# Replacements in an antibody Fv against a Streptomyces PqqD family protein

The surface covered by this antibody Fv, on a PqqD family protein from Streptomyces, comprised a strand and the neighbouring helices and loops. It presented aromatic rings, aliphatic side chains and several acidic groups.

Target sequence: MPLLQLTERTAFDPADGAGILLGGSQGDYFELNPVATLMLQAALRYDTAEEAVSHLRERIDASEDTLREGLADLTAQLAEKRLAEPGRTPTSSS

Starting Fv: VH: QVQLVQSGAEVKKPGASVKVSCKAFGYTFTFHIIHWVRQAPGQGLEWVGWIDALFRETNYAQKFQGRVTMTRDTSISTAYMELSRLRSDDTAVYYCARGNSMTNGLDIWGQGTMVTVSS VL: DIQMTQSPSSVSASVGDRVTIACRASESVDIRLNWYQQRPGKAPQLLIYAARFLESGVPSRFSGSGSGTDFTLTINSLQPEDFATYYCQQHYNEPLTFGGGTKLEIK

A model of the two together, with the target as the first chain:
């Protein structure tokens, strides 16, 4: 189970380095900057913050704490807008 | 409680330099871009440039190229804009603003810093 | 540079009126257009991003439309607190550019 899962009405297109988020309950549109795109890709792909941060450090010259804060900030913003929710463990087996 | 707080008003003579600070509160400073926008008295908004706090990249409007420097200190979540060789038509309120990483809107603005250039 | 032209430069209207402000780009900016409100003596505030999406906390009486070169901001049922100057701004290309502003005066 990844750190985040998109809600059922939400689509994410990471193409061209400027990720597009569409949907949510209110038909929202977002064009993510490159950092936010990388962070969302990692949050959708990896099961733990540790794994996501480890991956992000290969791409972004920042401390682990900075990357953890950015992931938490992104997660909170997406949850508040009902575009994503925290993943539940265990993955797919629940 | 998300906010940007700028340094106080400055009075400068032509030829001097000014450095304005912009401290971020309540959000992850390196996750968003800081823009600088100025407004001369009674005039509209003019973009000066931006700094990407994470990658240390900058982009300046051509009219300021060579006179403006944007920097930041991530340890205190603060951005700076320094404008050199000041002239009277640089008199303006200088704003910092957060370029939101999801909307590309300038969604949080500092209170502005009045810079007055007079002899 | 992409020039942004707003019209009208000023307008007077009464509480309850519907006001429309136009913004024209010198070349296509797709939907990468924002609207800001600036009340006297205050910093600007984001109203609309991506041409038509309301920023959180912005009253639903504000709406935006358009794509490419022609955009509008509409205020339905004008309120006393809407006395302000309104700016459009493109972020399609650097330098970012603003329209010249539209001053809304409430009678």
């Amino acid at each position: 189970m990844p750190l985040l899962q998109l809600t059922e009405r939400t689509a994410f297109d990471p193409a061209d380095g400027a990720g597009i988020l569409l949907g949510g309950s209110q038909g929202d549109y977002f064009e993510l900057n490159p950092v936010a795109t990388l962070m969302l890709q990692a949050a959708l792909r990896y099961d733990t913050a540790e794994e996501a941060v480890s991956h992000l450090r290969e791409r972004i010259d920042a401390s682990e704490d900075t990357l953890r804060e950015g992931l938490a900030d992104l997660t909170a913003q997406l949850a508040e807008k009902r575009l994503a929710e925290p993943g539940r463990t265990p993955t797919s087996s629940s | 409680q998300v906010q940007l707080v700028q340094s106080g008003a400055e009075v400068k003579k032509p030829g001097a330099s000014v450095k304005v600070s912009c401290k971020a509160f309540g959000y992850t400073f390196t996750f968003h871009i800081i823009h600088w926008v100025r407004q001369a008295p009674g005039q509209g908004l003019e973009w000066v440039g931006w700094i990407d706090a994470l990658f240390r990249e900058t982009n300046y409007a051509q009219k300021f190229q060579g006179r403006v420097t944007m920097t930041r200190d991530t340890s205190i979540s603060t951005a700076y804009m320094e404008l050199s060789r000041l002239r009277s038509d640089d008199t303006a309120v200088y704003y910092c603003a957060r370029g939101n990483s999801m909307t590309n809107g300038l969604d949080i603005w500092g209170q502005g810093t009045m810079v007055t250039v007079s002899s | 540079d992409i020039q942004m032209t707003q019209s009208p430069s000023s307008v007077s209207a009464s509480v309850g009126d519907r006001v429309t402000i136009a913004c024209r780009a010198s070349e296509s900016v797709d939907i990468r257009l924002n609207w800001y409100q600036q009340r006297p003596g205050k910093a600007p505030q984001l109203l609309i991003y991506a041409a038509r999406f309301l920023e959180s906390g912005v009253p639903s009486r504000f709406s935006g439309s358009g794509s490419g070169t022609d955009f509008t901001l509409t205020i339905n049922s004008l309120q006393p607190e809407d006395f302000a100057t309104y700016y459009c701004q493109q972020h399609y290309n650097e330098p970012l550019t603003f329209g010249g502003g539209t001053k809304l005066e409430i009678k």

All structures and binding outcomes here were predicted by computer, and none was measured. Binder residues are marked VH or VL and numbered sequentially along each chain. Each design was built from and compared with the reference, the best design up to that point.

## Design 1: VH T28H and VL I31F

With VH T28H in CDR-H1 and VL I31F in CDR-L1, predicted binding was reduced. In the starting Fv, VH T28 hydrogen-bonded to target D73 and the backbone of target E69, while VL I31 lay against target Y29. The larger rings may have fitted poorly, but the complex could not be modelled reliably, and neither replacement could be singled out. Both were dropped.

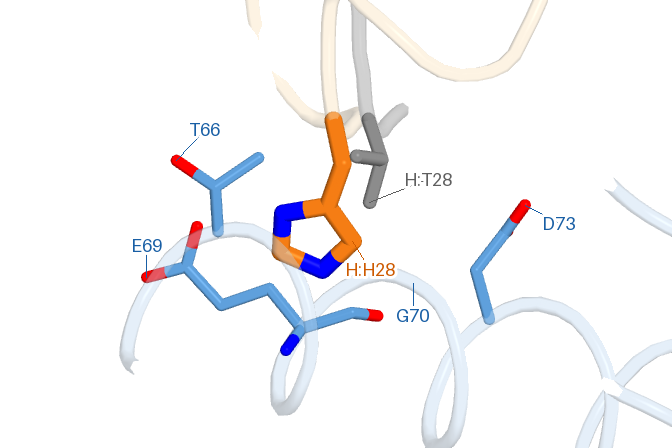
VH T28H near target T66, E69 and D73, with the old side chain gray, the new one orange and target residues blue. Here and below, any dashes link polar atoms that lie close in one sampled model; the text goes by what most predictions agree on, which may be fewer bonds.

## Design 2: VH M102W and VL R32N

VH M102W in CDR-H3 and VL R32N in CDR-L1 came out far behind in the prediction. VH M102 had nestled among target F30, L32, Q77 and L78, and VL R32 had formed a salt bridge with target E31. Tryptophan may have been too bulky, and asparagine lacks the charge for a salt bridge, but no dependable structure emerged to confirm either idea. The reference stood.

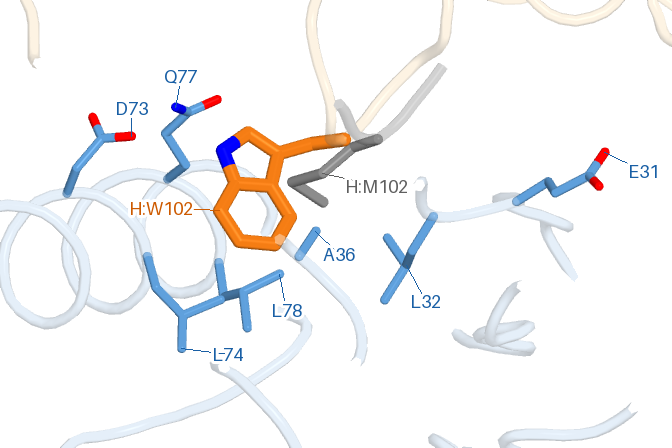
VH M102W with target E31, L32, Q77 and L78.

## Design 3: VH T28N and VH T30H

The CDR-H1 replacements VH T28N and T30H left predicted binding essentially unchanged. VH N28 exchanged threonine's hydrogen bonds to target E69 and D73 for one to the backbone of target T66. VH H30 rested on T66, as threonine had. The original bonds at VH 28 therefore seemed dispensable, although the pair was not kept.

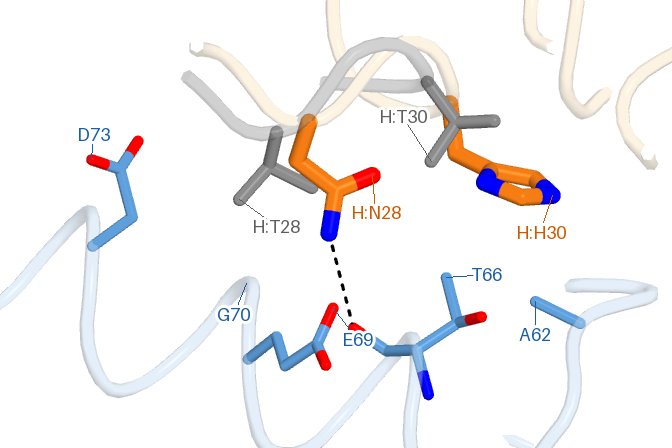
VH T28N and T30H with target T66, E69 and D73.

## Design 4: VH S101V and VH N104K

Predicted binding was greatly reduced by VH S101V and N104K in CDR-H3. VH S101 had paired backbone to backbone with target N33, and VH N104 had hydrogen-bonded to the backbone of target E31. A branched valine or a long, charged lysine could have disturbed this close approach to the strand, though the new arrangement was too uncertain to interpret. Neither was retained.

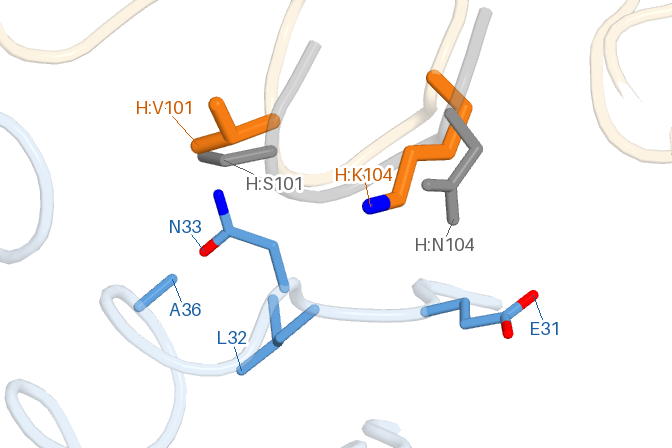
VH S101V and N104K with target E31, L32 and N33.

## Design 5: VH Y27L and VH T30S

VH Y27L and T30S, both in CDR-H1, came out ahead in the prediction. VH L27 only grazed target D73, like the tyrosine before it, and VH S30 traded threonine's packing against target T66 for glancing contacts.

The larger changes lay elsewhere. VH T28 lost its hydrogen bonds, while VH H32 gained one to target D73, VH N100 gained one to target Q77, and VH L54 reached target T66. The smaller side chains may have let the loops settle differently. This design became the reference.

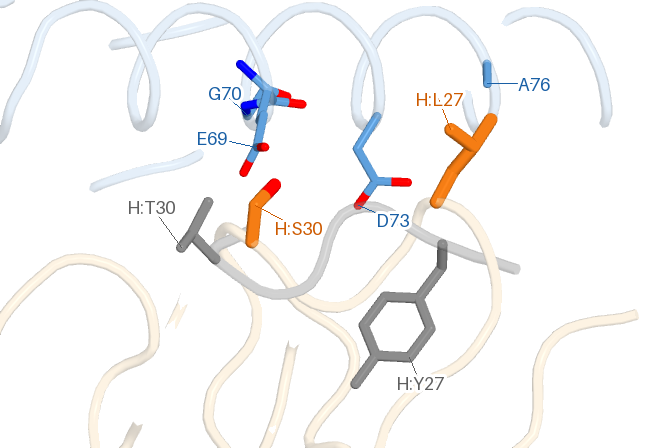
VH Y27L and T30S near target E69, G70 and D73, with the old binder superimposed on the new pose.

## Design 6: VH L54G and VL Y49N

Combining VH L54G in CDR-H2 with VL Y49N in the framework improved predicted binding. VH L54 had leaned on target V35 and T66, whereas glycine formed a backbone-to-backbone hydrogen bond with target D61. VL N49 kept none of tyrosine's contacts with target Y29 and F30.

The Fv shifted: VH S30 bonded to the backbone of target D61, and VH F31 gained a backbone hydrogen bond to target N33 and contact with target L67. The recently acquired bonds to target D73 and Q77 disappeared. Lacking a side chain, glycine plausibly allowed a closer approach to the target loop, although the two replacements were not separated here. Both were carried forward.

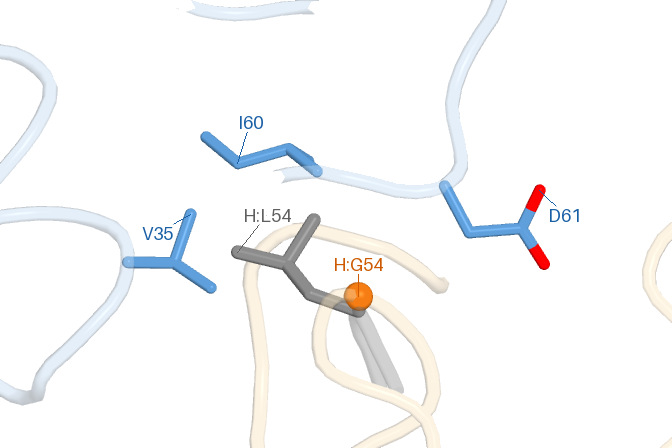
VH L54G near target V35, I60 and D61, with the old binder superimposed on the new pose.

## Design 7: VH F31L and VL R32G

VH F31L in CDR-H1 and VL R32G in CDR-L1 fell behind the reference in the prediction. VH L31 preserved phenylalanine's contacts with target V35, M39 and G70 but no longer reached T66 or L67. VL G32 gave up the salt bridge to target E31. Either loss could have been responsible, and the pair was set aside.

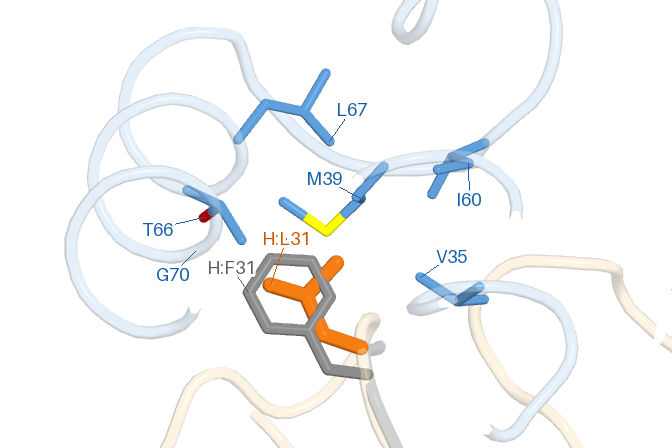
VH F31L with target V35, M39, T66, L67 and G70.

## Design 8: VH F31S

On its own, VH F31S greatly reduced predicted binding. Of the ring's contacts with the target helices, serine retained only M39. The backbone bond to target N33 vanished, as did the bond from VH S30 to target D61. A small polar group apparently could not fill this largely hydrophobic site, so phenylalanine stayed.

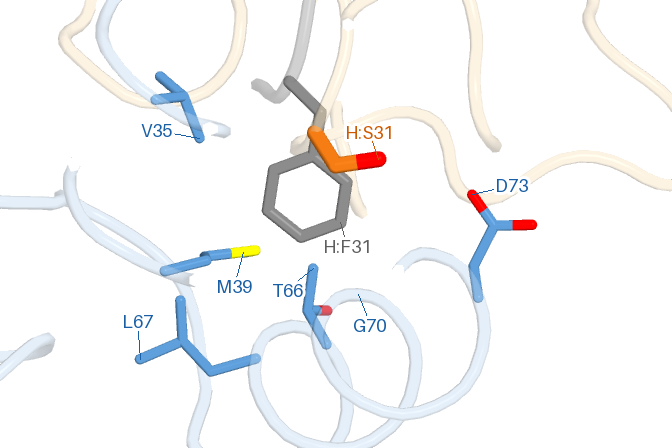
VH F31S with target V35, M39, T66 and L67.

## Design 9: VH H32Y and VH G54L

The prediction placed VH H32Y in CDR-H1 with VH G54L in CDR-H2 far behind. VH Y32 hydrogen-bonded to target D73, where histidine had merely brushed target N33, and VH L54 touched target V35 and I60. However, target D61 lost its hydrogen bonds to VH 30 and 54 and its packing with VH R56. The new contacts seemed a poor exchange, and the reference was retained.

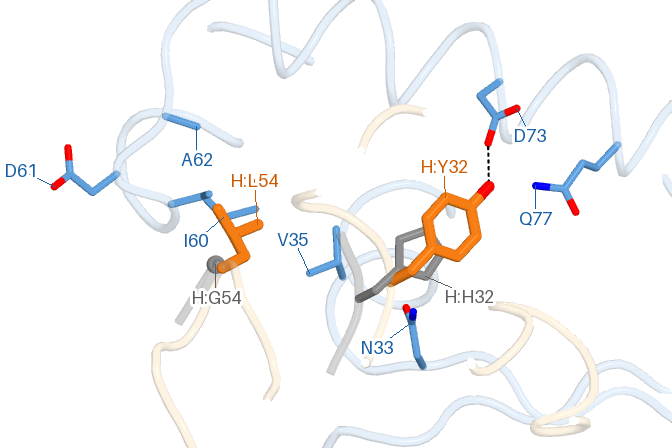
VH H32Y and G54L with target N33, V35, I60, D61 and D73.

## Design 10: VH F55L

Predicted binding improved with VH F55L in CDR-H2. Phenylalanine had contacted target P34, V35, L38, R59 and I60, while leucine touched only P34 and V35. The contacts alone did not explain the gain, though the smaller side chain may have been easier to accommodate. The replacement joined the reference.

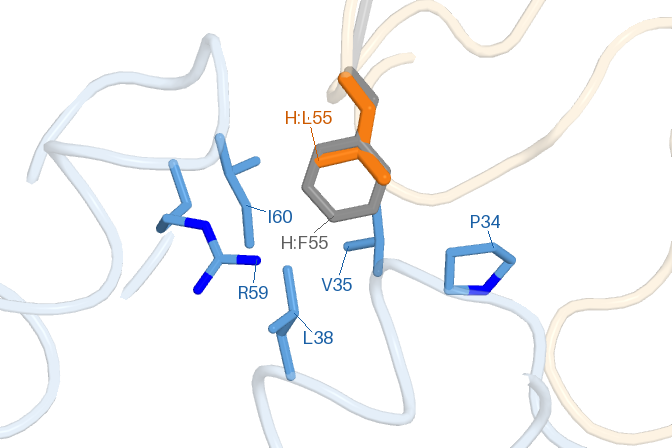
VH F55L with target P34, V35, L38, R59 and I60.

## Design 11: VL E55Q and VL Y92R

After VL E55Q in CDR-L2 and VL Y92R in CDR-L3, predicted binding was about the same. Neither position engaged the target consistently, before or after, which probably explained why the shift toward positive charge mattered so little. The pair was not adopted.

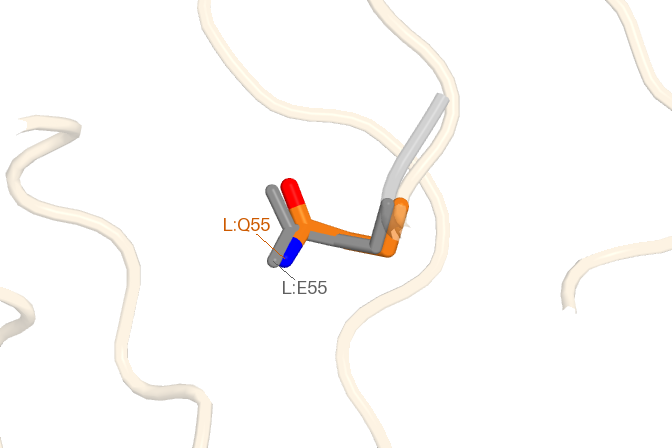
VL E55Q, with no target residue near enough to be drawn.

## Design 12: VH S30I and VH N104D

VH S30I in CDR-H1 together with VH N104D in CDR-H3 sharply reduced predicted binding. VH I30 lay against target A62 and T66 but lacked serine's hydrogen bond to the target D61 backbone. VH D104 lost asparagine's bond to the target E31 backbone and put a negative charge near that acidic residue. Both replacements removed a side-chain hydrogen-bond donor, so either could have contributed. Both were discarded.

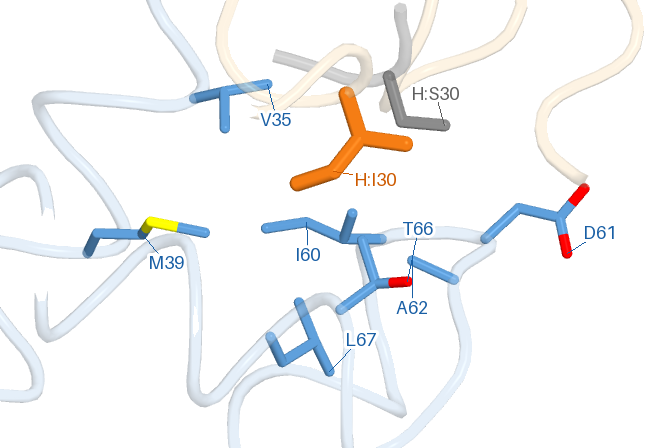
VH S30I with target D61, A62 and T66.

## Design 13: VL I31T

The single CDR-L1 replacement VL I31T came out behind in the prediction. Threonine lost isoleucine's contact with target Y29, and VL A50 and F53 also ceased to press on that ring. A new hydrogen bond from VL R32 to Y29 apparently did not compensate. Isoleucine, which seemed to support a small hydrophobic cluster, was kept.

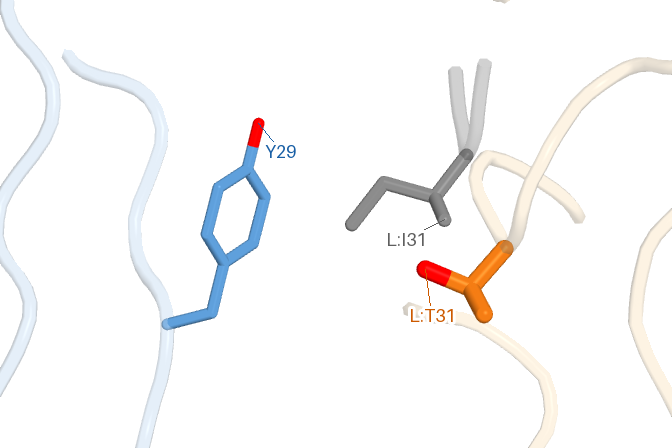
VL I31T beside target Y29.

## Design 14: VH M102L

With VH M102L in CDR-H3, predicted binding was reduced. Leucine maintained the backbone pairing with target E31 and contact with target L32, but missed target F30 and K81. Methionine's longer, unbranched chain probably spanned this site better, and it remained in the reference.

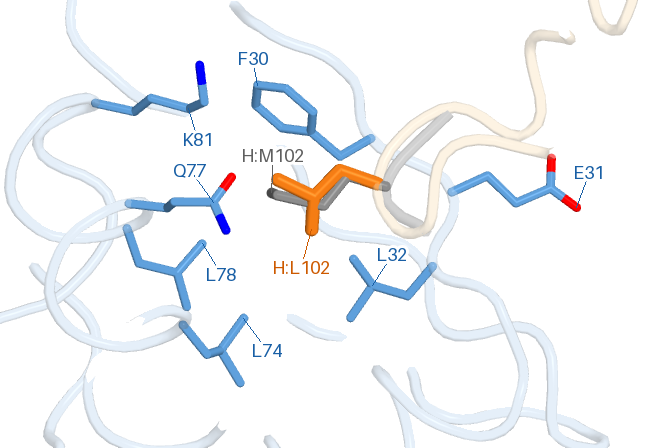
VH M102L with target F30, E31, L32 and K81.

## Design 15: VH G54L

VH G54L alone came out far behind in the prediction. Leucine met target V35 and T66, and VH H32 regained its bond to target D73. However, the bonds from VH 30 and 54 to target D61 were lost, along with that from VH F31 to target N33. This isolated the preference for glycine over leucine and suggested that leucine blocked the backbone's approach. Glycine was retained.

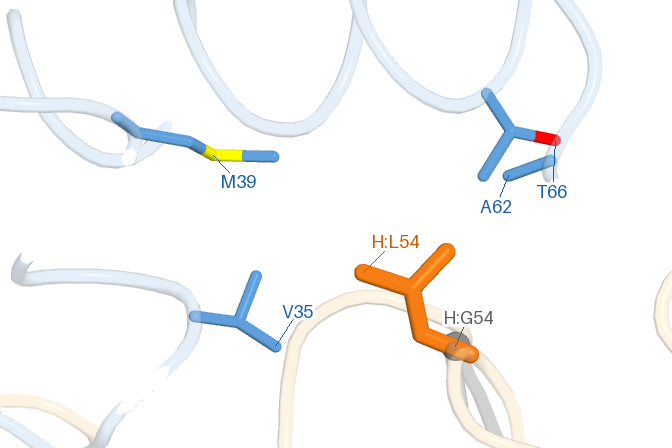
VH G54L near target V35, A62 and T66, with the old binder superimposed on the new pose.

## The resulting Fv

Design 10 was the best overall, with predicted binding greatly improved over the start. It carried VH Y27L, T30S, L54G and F55L, plus VL Y49N.

Final Fv: VH: QVQLVQSGAEVKKPGASVKVSCKAFGLTFSFHIIHWVRQAPGQGLEWVGWIDAGLRETNYAQKFQGRVTMTRDTSISTAYMELSRLRSDDTAVYYCARGNSMTNGLDIWGQGTMVTVSS VL: DIQMTQSPSSVSASVGDRVTIACRASESVDIRLNWYQQRPGKAPQLLINAARFLESGVPSRFSGSGSGTDFTLTINSLQPEDFATYYCQQHYNEPLTFGGGTKLEIK

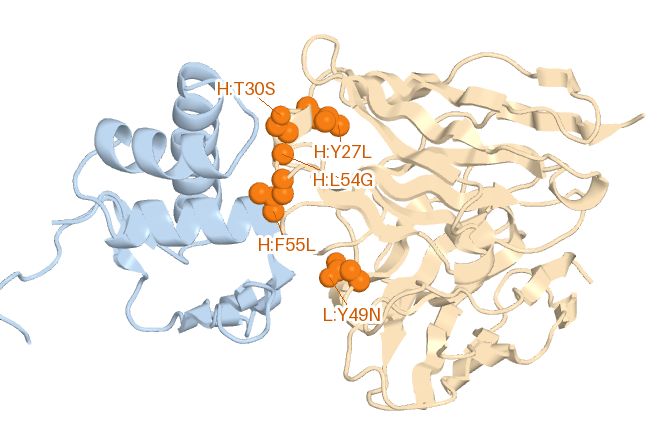
The whole final complex, with the target pale blue, the binder pale orange and side chains that differ from the start as orange spheres.

## What this target wants from a binder

The predictions favored hydrophobic side chains matched to their sites: aromatic phenylalanine at VH 31 against the target helices, flexible methionine at VH 102 against target F30 and L32, and isoleucine at VL 31 against target Y29. At VH 55, leucine was preferred to phenylalanine.

They also favored hydrogen bonds to the target backbone. Glycine at VH 54 and a small hydroxyl side chain at VH 30 engaged target D61, which also formed salt bridges with VH R56 and R72. VH 101 to 104 bonded along target E31 and N33, with VL R32 balancing the charge of E31. The evidence for VH S30, S101 and N104 and for VL R32 came only from paired replacements.

The predictions argued against bulk at VH 54, small polar residues at VH 31 or VL 31, and leucine at VH 102. More tentatively, they disfavored charge at VH 104, tryptophan at VH 102 and removal of the positive charge at VL 32.